# Fitting a minibinder to a strand and loops of a dirigent protein

A binder that pairs with an exposed β-strand has a chemical problem to solve. Its backbone must replace the hydrogen bonds that the strand makes with water, while its side chains must suit the nonpolar, polar and charged groups nearby. Here that problem was posed by a dirigent protein from flowering plants (Mesangiospermae).

Target sequence: MAPFKTSFTILAAFFSLTFLTTIKSETLFARELSAPDQFGLKTEKMTHLRFYLHDIVTAQHPTAVPVAQAATTNTSSTSFGLVLVIDDPLTVGPDLNSTLVGRAQGMFVMSSQSEVSLTMMMNLVFTEGAYKGSTLSVLAQNLVLKNPRELAIVGGTGVFRFARGYIQLRTHTINMTTLNAIVKYDAYALHY

Starting minibinder, 85 residues: MPVFEHEYDSDTGTADLLAEALRIGRRVARRELGEVTDAFVRIDEYENPDGTITPIYTLTAINHRTGRTLIVAVIFRERPGSRRR

Predicted starting complex, target first:
């Protein structure tokens, strides 16, 4: 009686331990998370950010610099094929001396043969205030001579993780000699 | 500050409004300043009580040689009946 009961108990414990070890790690590369609400995905909120972007192409210290062009860019009426790298300040007011809130960093590509149009690939990097260290990511068409015009928000980091939304752009000021511009941004970010 | 009113059709694009404002403003600025060595355009939109939009383009023209500045405002008035398509 005792040897048989003892053997059955040892077998049941071994079967239970084998079952637990069999269902351990499913992958080294990826695993499915079981509770999406633990990432704060319960209720989305809309954040409105207003700031002014300063695109300084012609100056002693430009914030937008050309890095590539096509052989035909200089004769194109739309500057088609021009690529610029940007590091443009973002300020609270239209004056460059107003409070800095961040920088737009990335590139602008003159991407139309028929109109003045940018493809914008940039991050809005917030450097001050409640959103310091967070970013919004933009991949969008910008019809530069249209007011308003709309950019897509395709992502974000920090406070803006999982962000989506749009930005309405309105040109505030253009210098017709230098083509330096001040552009009002109204960003509407949907995030958690 | 000289102020001009210009009628426009409601389907007129922003690029065409900018071109017209520049045409008016630069002509006036060259006449008053002689040489225009620098120019800025500010673009504003005023919402009227009836919900319609009045575009206002303000040219600031500068003659750096004389230190003179002229500001020219161009107010665009929607032509009656132009909203029909």
């Amino acid at each position: 009686m005792a040897p048989f009961k003892t053997s059955f108990t040892i077998l049941a414990a071994f079967f239970s331990l084998t079952f637990l070890t069999t269902i351990k790690s499913e992958t080294l590369f990826a695993r499915e998370l079981s509770a999406p609400d633990q990432f704060g995905l319960k209720t989305e909120k809309m954040t409105h950010l207003r700031f002014y972007l300063h695109d300084i192409v012609t100056a002693q210290h430009p914030t937008a610099v050309p890095v590539a062009q096509a052989a035909t860019t200089n004769t194109s009426s739309t500057s088609f094929g021009l690529v610029l790298v940007i590091d443009d300040p973002l300020t609270v007011g239209p004056d460059l001396n107003s409070t800095l809130v961040g920088r737009a960093q990335g590139m602008f590509v003159m991407s139309s043969q028929s109109e003045v149009s940018l493809t914008m690939m940039m991050n809005l990097v917030f450097t001050e205030g409640a959103y310091k260290g967070s970013t919004l990511s933009v991949l969008a068409q910008n019809l530069v001579l249209k007011n308003p015009r709309e950019l897509a928000i395709v992502g974000g980091t920090g406070v803006f993780r999982f962000a989506r939304g749009y930005i309405q752009l309105r040109t505030h000021t253009i210098n017709m000699t230098t083509l330096n511009a001040i552009v009002k941004y109204d960003a509407y970010a949907l995030h958690y | 500050m000289p102020v001009f009113e210009h009628e426009y059709d409601s389907d007129t694009g922003t690029a065409d409004l900018l071109a017209e404002a520049l045409r008016i403003g630069r002509r006036v600025a060259r006449r008053e300043l002689g040489e225009v060595t620098d120019a800025f355009v500010r673009i504003d939109e005023y919402e009227n009580p009836d919900g319609t939009i009045t575009p206002i383009y303000t040219l600031t023209a500068i003659n750096h040689r004389t230190g003179r500045t002229l500001i020219v405002a161009v107010i665009f008035r929607e032509r009656p009946g132009s909203r029909r398509r």

All complexes were modeled, and every binding outcome was a prediction drawn from them rather than a measurement.

At the start, the binder's second strand lay along target residues Arg170 to Thr177. Its first helix met target Met176 and the target loop formed by Leu145, Lys146 and Asn147. Each design was built on and compared with the reference, meaning the best design up to that point.

## The paired strands

A39G removed the methyl group of binder Ala39, a second-strand residue whose backbone hydrogen-bonded to that of target Met176. Predicted binding was weaker, and alanine stayed. The complex could not be modeled with confidence, so there were no new contacts to interpret. Glycine's flexibility may have made the strand harder to hold in its pairing conformation.

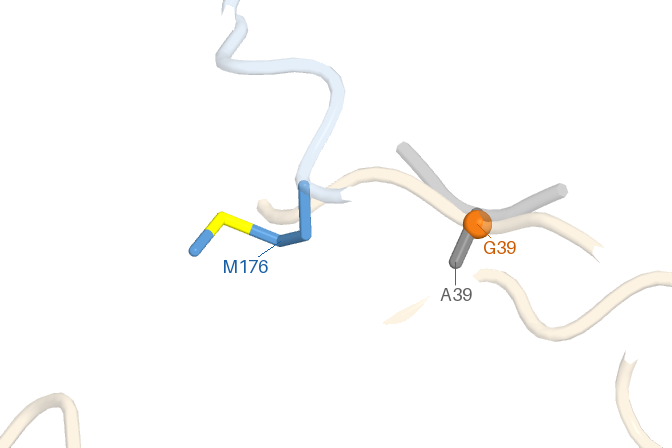
A39G is shown beside target Met176, with the old side chain in gray, the new in orange and target residues in blue. These views use one predicted model apiece and draw its polar contacts as dashes; the text follows the consensus of the predictions, so the two can differ.

Farther along the strand, I43N replaced binder Ile43, which rested against target Thr171 and paired with the backbone of target His172. This was predicted to weaken binding greatly and was set aside. Again no reliable bound arrangement emerged. Asparagine is polar and a poor strand former, so it plausibly cost both nonpolar contact and backbone order.

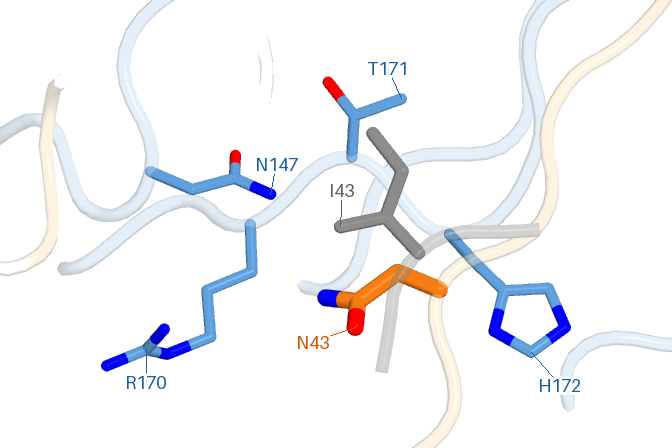
I43N is shown with target Asn147, Arg170, Thr171 and His172.

## Around target Met176 and His172

In the first helix, R26Y exchanged binder Arg26, which only grazed target Met176, for tyrosine. Predicted binding was stronger, and this design became the reference. Tyr26 also made only glancing contact with Met176, so the contacts did not explain the gain. An uncharged ring may simply have been a better neighbor for methionine.

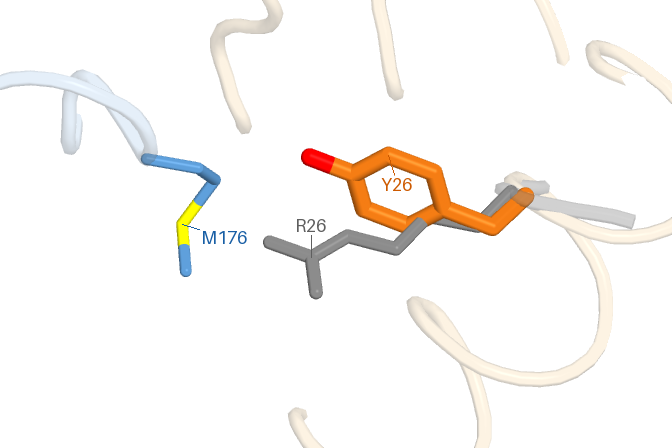
R26Y is shown near target Met176.

V41F enlarged binder Val41, a second-strand residue that touched target Met176 and formed backbone hydrogen bonding with target Ile174. The replacement was predicted to weaken binding, so valine was retained. Phe41 preserved those interactions, but a backbone hydrogen bond between binder Ala15 and target Leu145 disappeared. The bulky ring may have shifted the helix, which is a reason to inspect the whole interface after a local change.

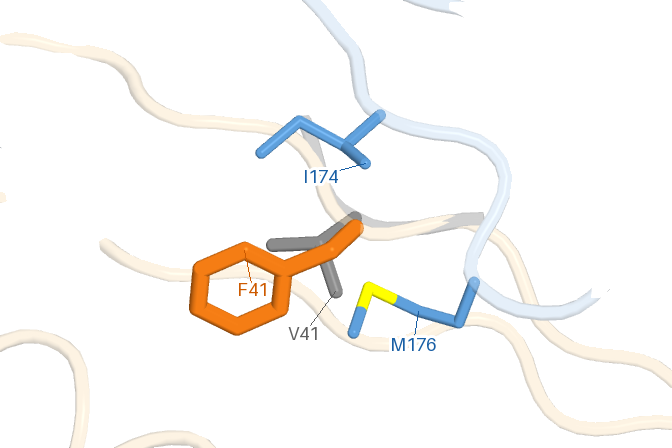
V41F is shown with target Ile174 and Met176.

Next door, R42Q removed the charge of binder Arg42, which lay against target His172. Predicted binding was essentially unchanged, and the reference kept arginine. Gln42 still met His172, while binder Phe40 gained contact with target Thr173. A positive charge at position 42 therefore seemed dispensable.

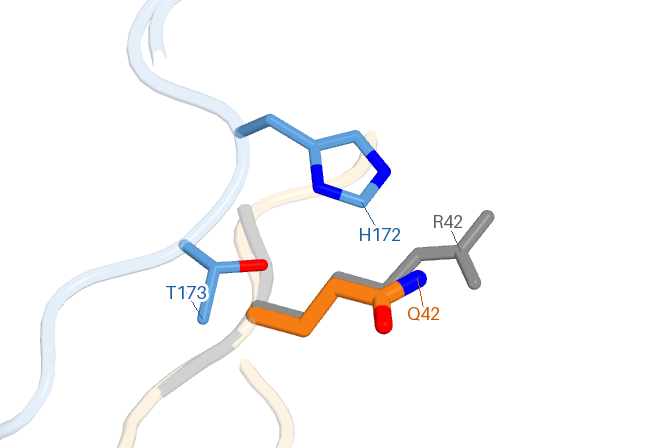
R42Q is shown with target His172 and Thr173.

## The nonpolar surface beside the helix

L18F/A19L changed adjacent residues of the first helix. Binder Leu18 had only brushed target Ile174, and Ala19 had no consistent contact with the target. Together the replacements were predicted to strengthen binding, and both joined Tyr26 in the reference.

Phe18 settled against target Leu145 and Ile174, whereas Leu19 made no persistent contact. Binder Tyr26 now pressed against target Met176, although binder Thr14 lost contact with target Lys146 and binder Ala15 lost its backbone bond to Leu145. A ring bridging nonpolar groups on the target's loop and strand offered a plausible explanation, but neither replacement was tested alone.

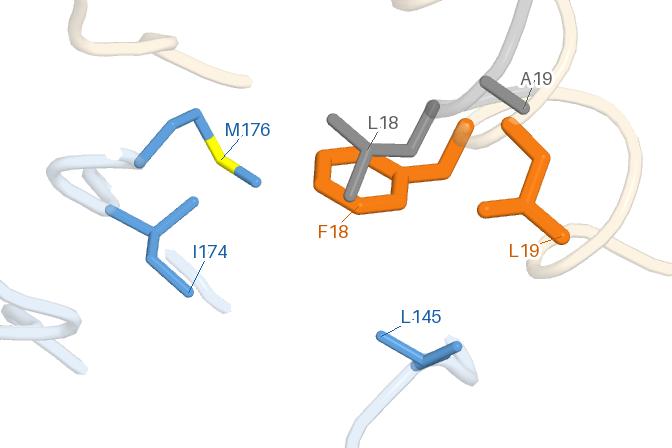
L18F/A19L is shown with target Leu145, Ile174 and Met176.

G34D/A39V altered binder Gly34, a loop residue without a regular target partner, and Ala39, whose backbone paired with target Met176. Predicted binding stayed about level, and neither replacement was kept. Asp34 did not engage the target. Val39 retained the backbone bond and added packing against Met176, and binder Arg42 reached target Thr173, but binder Tyr26 lost its close contact with Met176. These changes may have offset one another. Position 39 appeared to accept a strand-favoring side chain, at least in this combination.

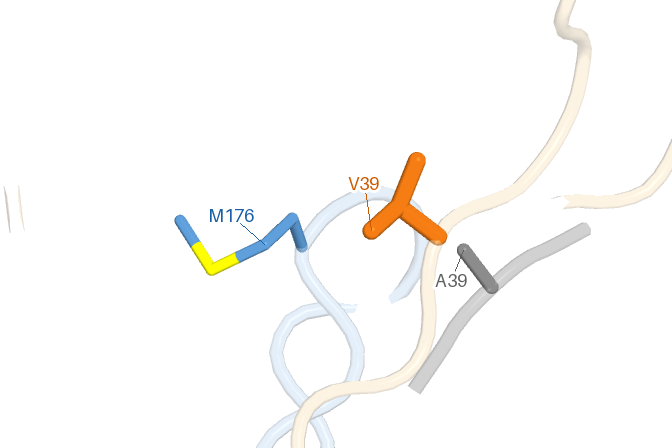
A39V is shown beside target Met176.

## Polar contacts at the margins

T14E placed a carboxylate early in the first helix, where binder Thr14 had hydrogen-bonded to the backbone of target Asn147. The design had weaker predicted binding and was dropped. Glu14 touched target Lys146 without forming a salt bridge, and the bond to Asn147 was gone, as was one between binder Asp38 and target Asn175. Bringing opposite charges near each other apparently did not make up for well-placed hydrogen bonds.

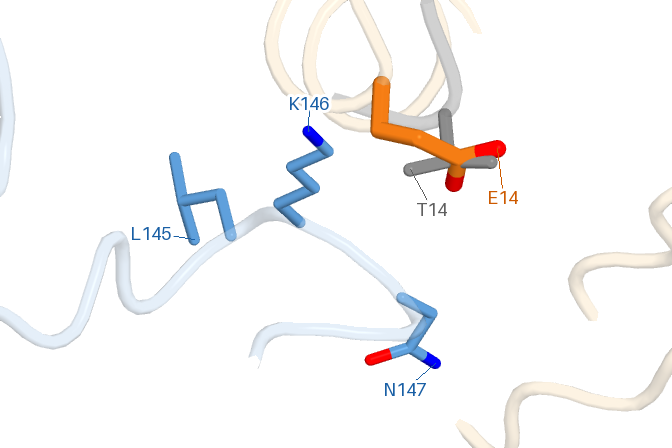
T14E is shown with target Leu145, Lys146 and Asn147.

On the second strand, D38E lengthened binder Asp38, which hydrogen-bonded to target Asn175 and Thr177. It was predicted to strengthen binding and was carried forward. Glu38 bonded to Asn175 but no longer to Thr177, and binder Tyr26 eased away from target Met176. These losses did not account for the improvement, though the longer side chain may have reached Asn175 with less strain.

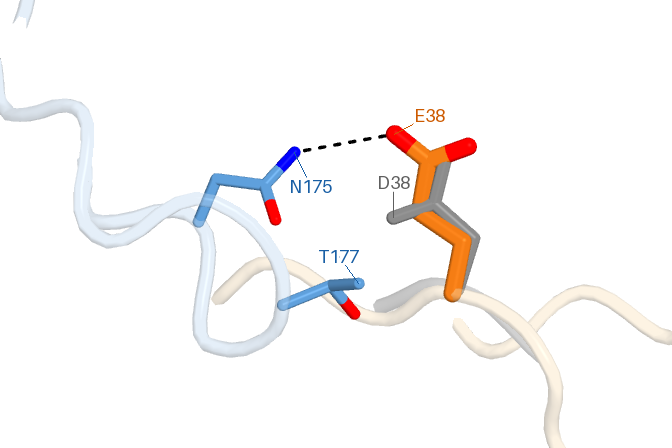
D38E is shown with target Asn175 and Thr177.

## Helix and strand side chains

T14Q/Y26M changed widely separated positions on the first helix. Binder Thr14 bonded to the backbone of target Asn147, while Tyr26 lightly touched target Met176. Predicted binding was weaker, leaving the reference as it was. Gln14 kept the hydrogen bond and also lay against Asn147, but Met26 found no lasting contact, and binder Phe18 lost its packing with target Leu145. Either replacement could have been responsible. Preserving the Asn147 bond was evidently not enough in this pair.

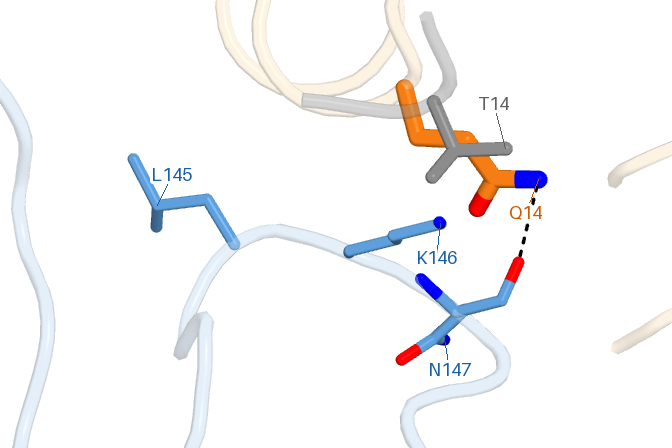
T14Q is shown with target Leu145, Lys146 and Asn147.

I43V trimmed a carbon from binder Ile43, the strand residue that contacted target Thr171 and the backbone of target His172. There was little change in predicted binding, and isoleucine remained. Val43 preserved both interactions. Taken with the asparagine design, this suggested that a nonpolar, β-branched side chain mattered more here than exact size.

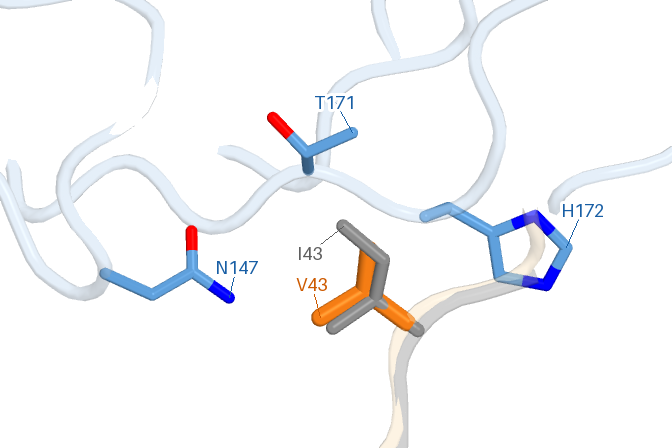
I43V is shown with target Asn147, Thr171 and His172.

## Target Lys146 and Arg170

G13D added an acidic side chain in the loop just before the first helix, where binder Gly13 had made no sustained target contact. Predicted binding was stronger, and Asp13 entered the reference. It formed a salt bridge with target Lys146, the likely source of the gain. Unlike T14E, this replacement offered the lysine a negative charge while leaving binder Thr14 in place.

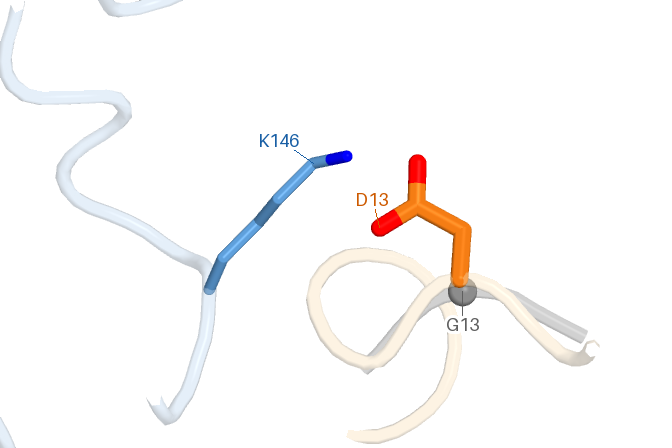
G13D is shown beside target Lys146.

E45D/I53R shortened binder Glu45, the second-strand salt-bridge partner of target Arg170, and replaced binder Ile53, a third-strand residue with no stable target contact. The pair left predicted binding about the same and was not adopted. Asp45 maintained the salt bridge, while Arg53 brought a positive charge close to Arg170. Any repulsion was presumably small or compensated.

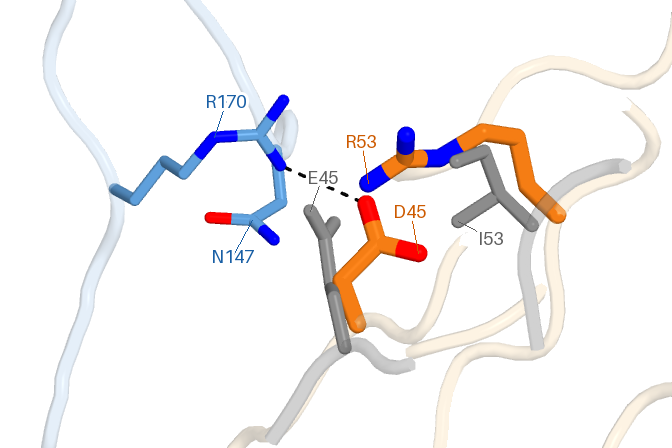
E45D/I53R is shown with target Asn147 and Arg170.

## The middle of the helix

F18L/L22P replaced binder Phe18, which spanned target Leu145 and Ile174, and binder Leu22, which sat against target Met176. Predicted binding was far weaker, and both were discarded. Leu18 reached Leu145 but no longer packed with Ile174. Pro22 still touched Met176, while binder Glu38 lost contact with target Thr177. Proline lacks the amide hydrogen needed for helical hydrogen bonding and may have distorted the helix, but its effect could not be separated from the loss of the ring.

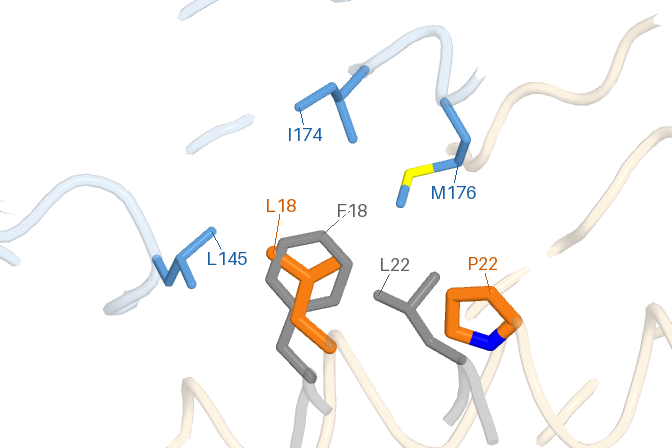
F18L/L22P is shown with target Leu145, Ile174 and Met176.

## The strand beside target Arg170

E45D alone shortened binder Glu45, the salt-bridge partner of target Arg170, with binder Ile53 left intact. It was predicted to make no appreciable difference to binding, so glutamate stayed. Asp45 held the salt bridge and added a hydrogen bond to target Asn147. Either acid seemed adequate, which also suggested that I53R had contributed little in the earlier pair.

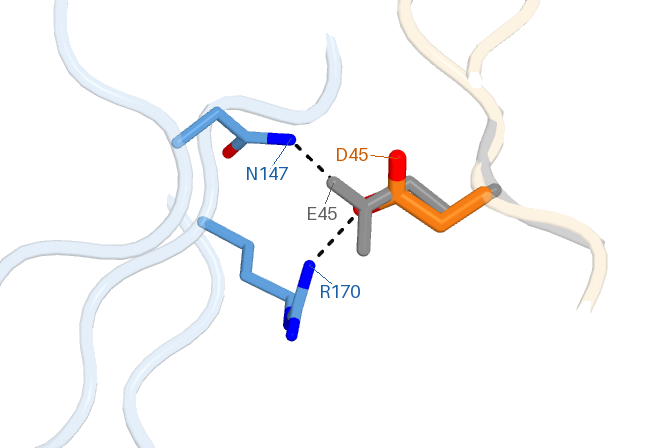
E45D is shown with target Asn147 and Arg170.

## The whole interface

The best design overall carried G13D/L18F/A19L/R26Y/D38E. Its predicted binding was far stronger than that of the starting design, and its interface was modeled with confidence. In this complex, binder Leu19 also contacted target Leu145.

Final sequence: MPVFEHEYDSDTDTADLFLEALRIGYRVARRELGEVTEAFVRIDEYENPDGTITPIYTLTAINHRTGRTLIVAVIFRERPGSRRR

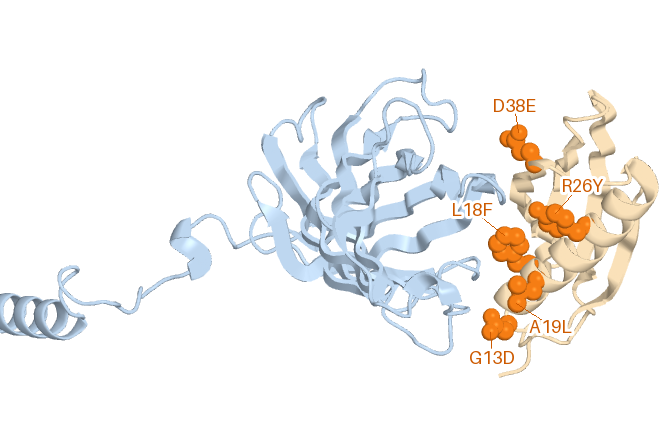
The final complex is shown with the target in pale blue, the binder in pale orange and the side chains that differ from the start as orange spheres.

The predictions favored a binder strand whose Ala39, Val41 and Ile43 paired with the backbones of target Met176, Ile174 and His172. Small or β-branched nonpolar residues suited this strand, with isoleucine or valine at 43. On the helix, they favored Phe18 together with Leu19 over target Leu145, with the ring extending to Ile174, alongside Leu22 against Met176 and tyrosine at 26.

Around that core, the preferred polar pairings were binder Asp13 with target Lys146, Thr14 with the target Asn147 backbone, Glu38 with target Asn175, and either acid at 45 with target Arg170. The predictions argued against glycine at binder position 39, a bulky ring at 41, asparagine at 43 and glutamate at 14, and against the combinations T14Q/Y26M and, especially, F18L/L22P.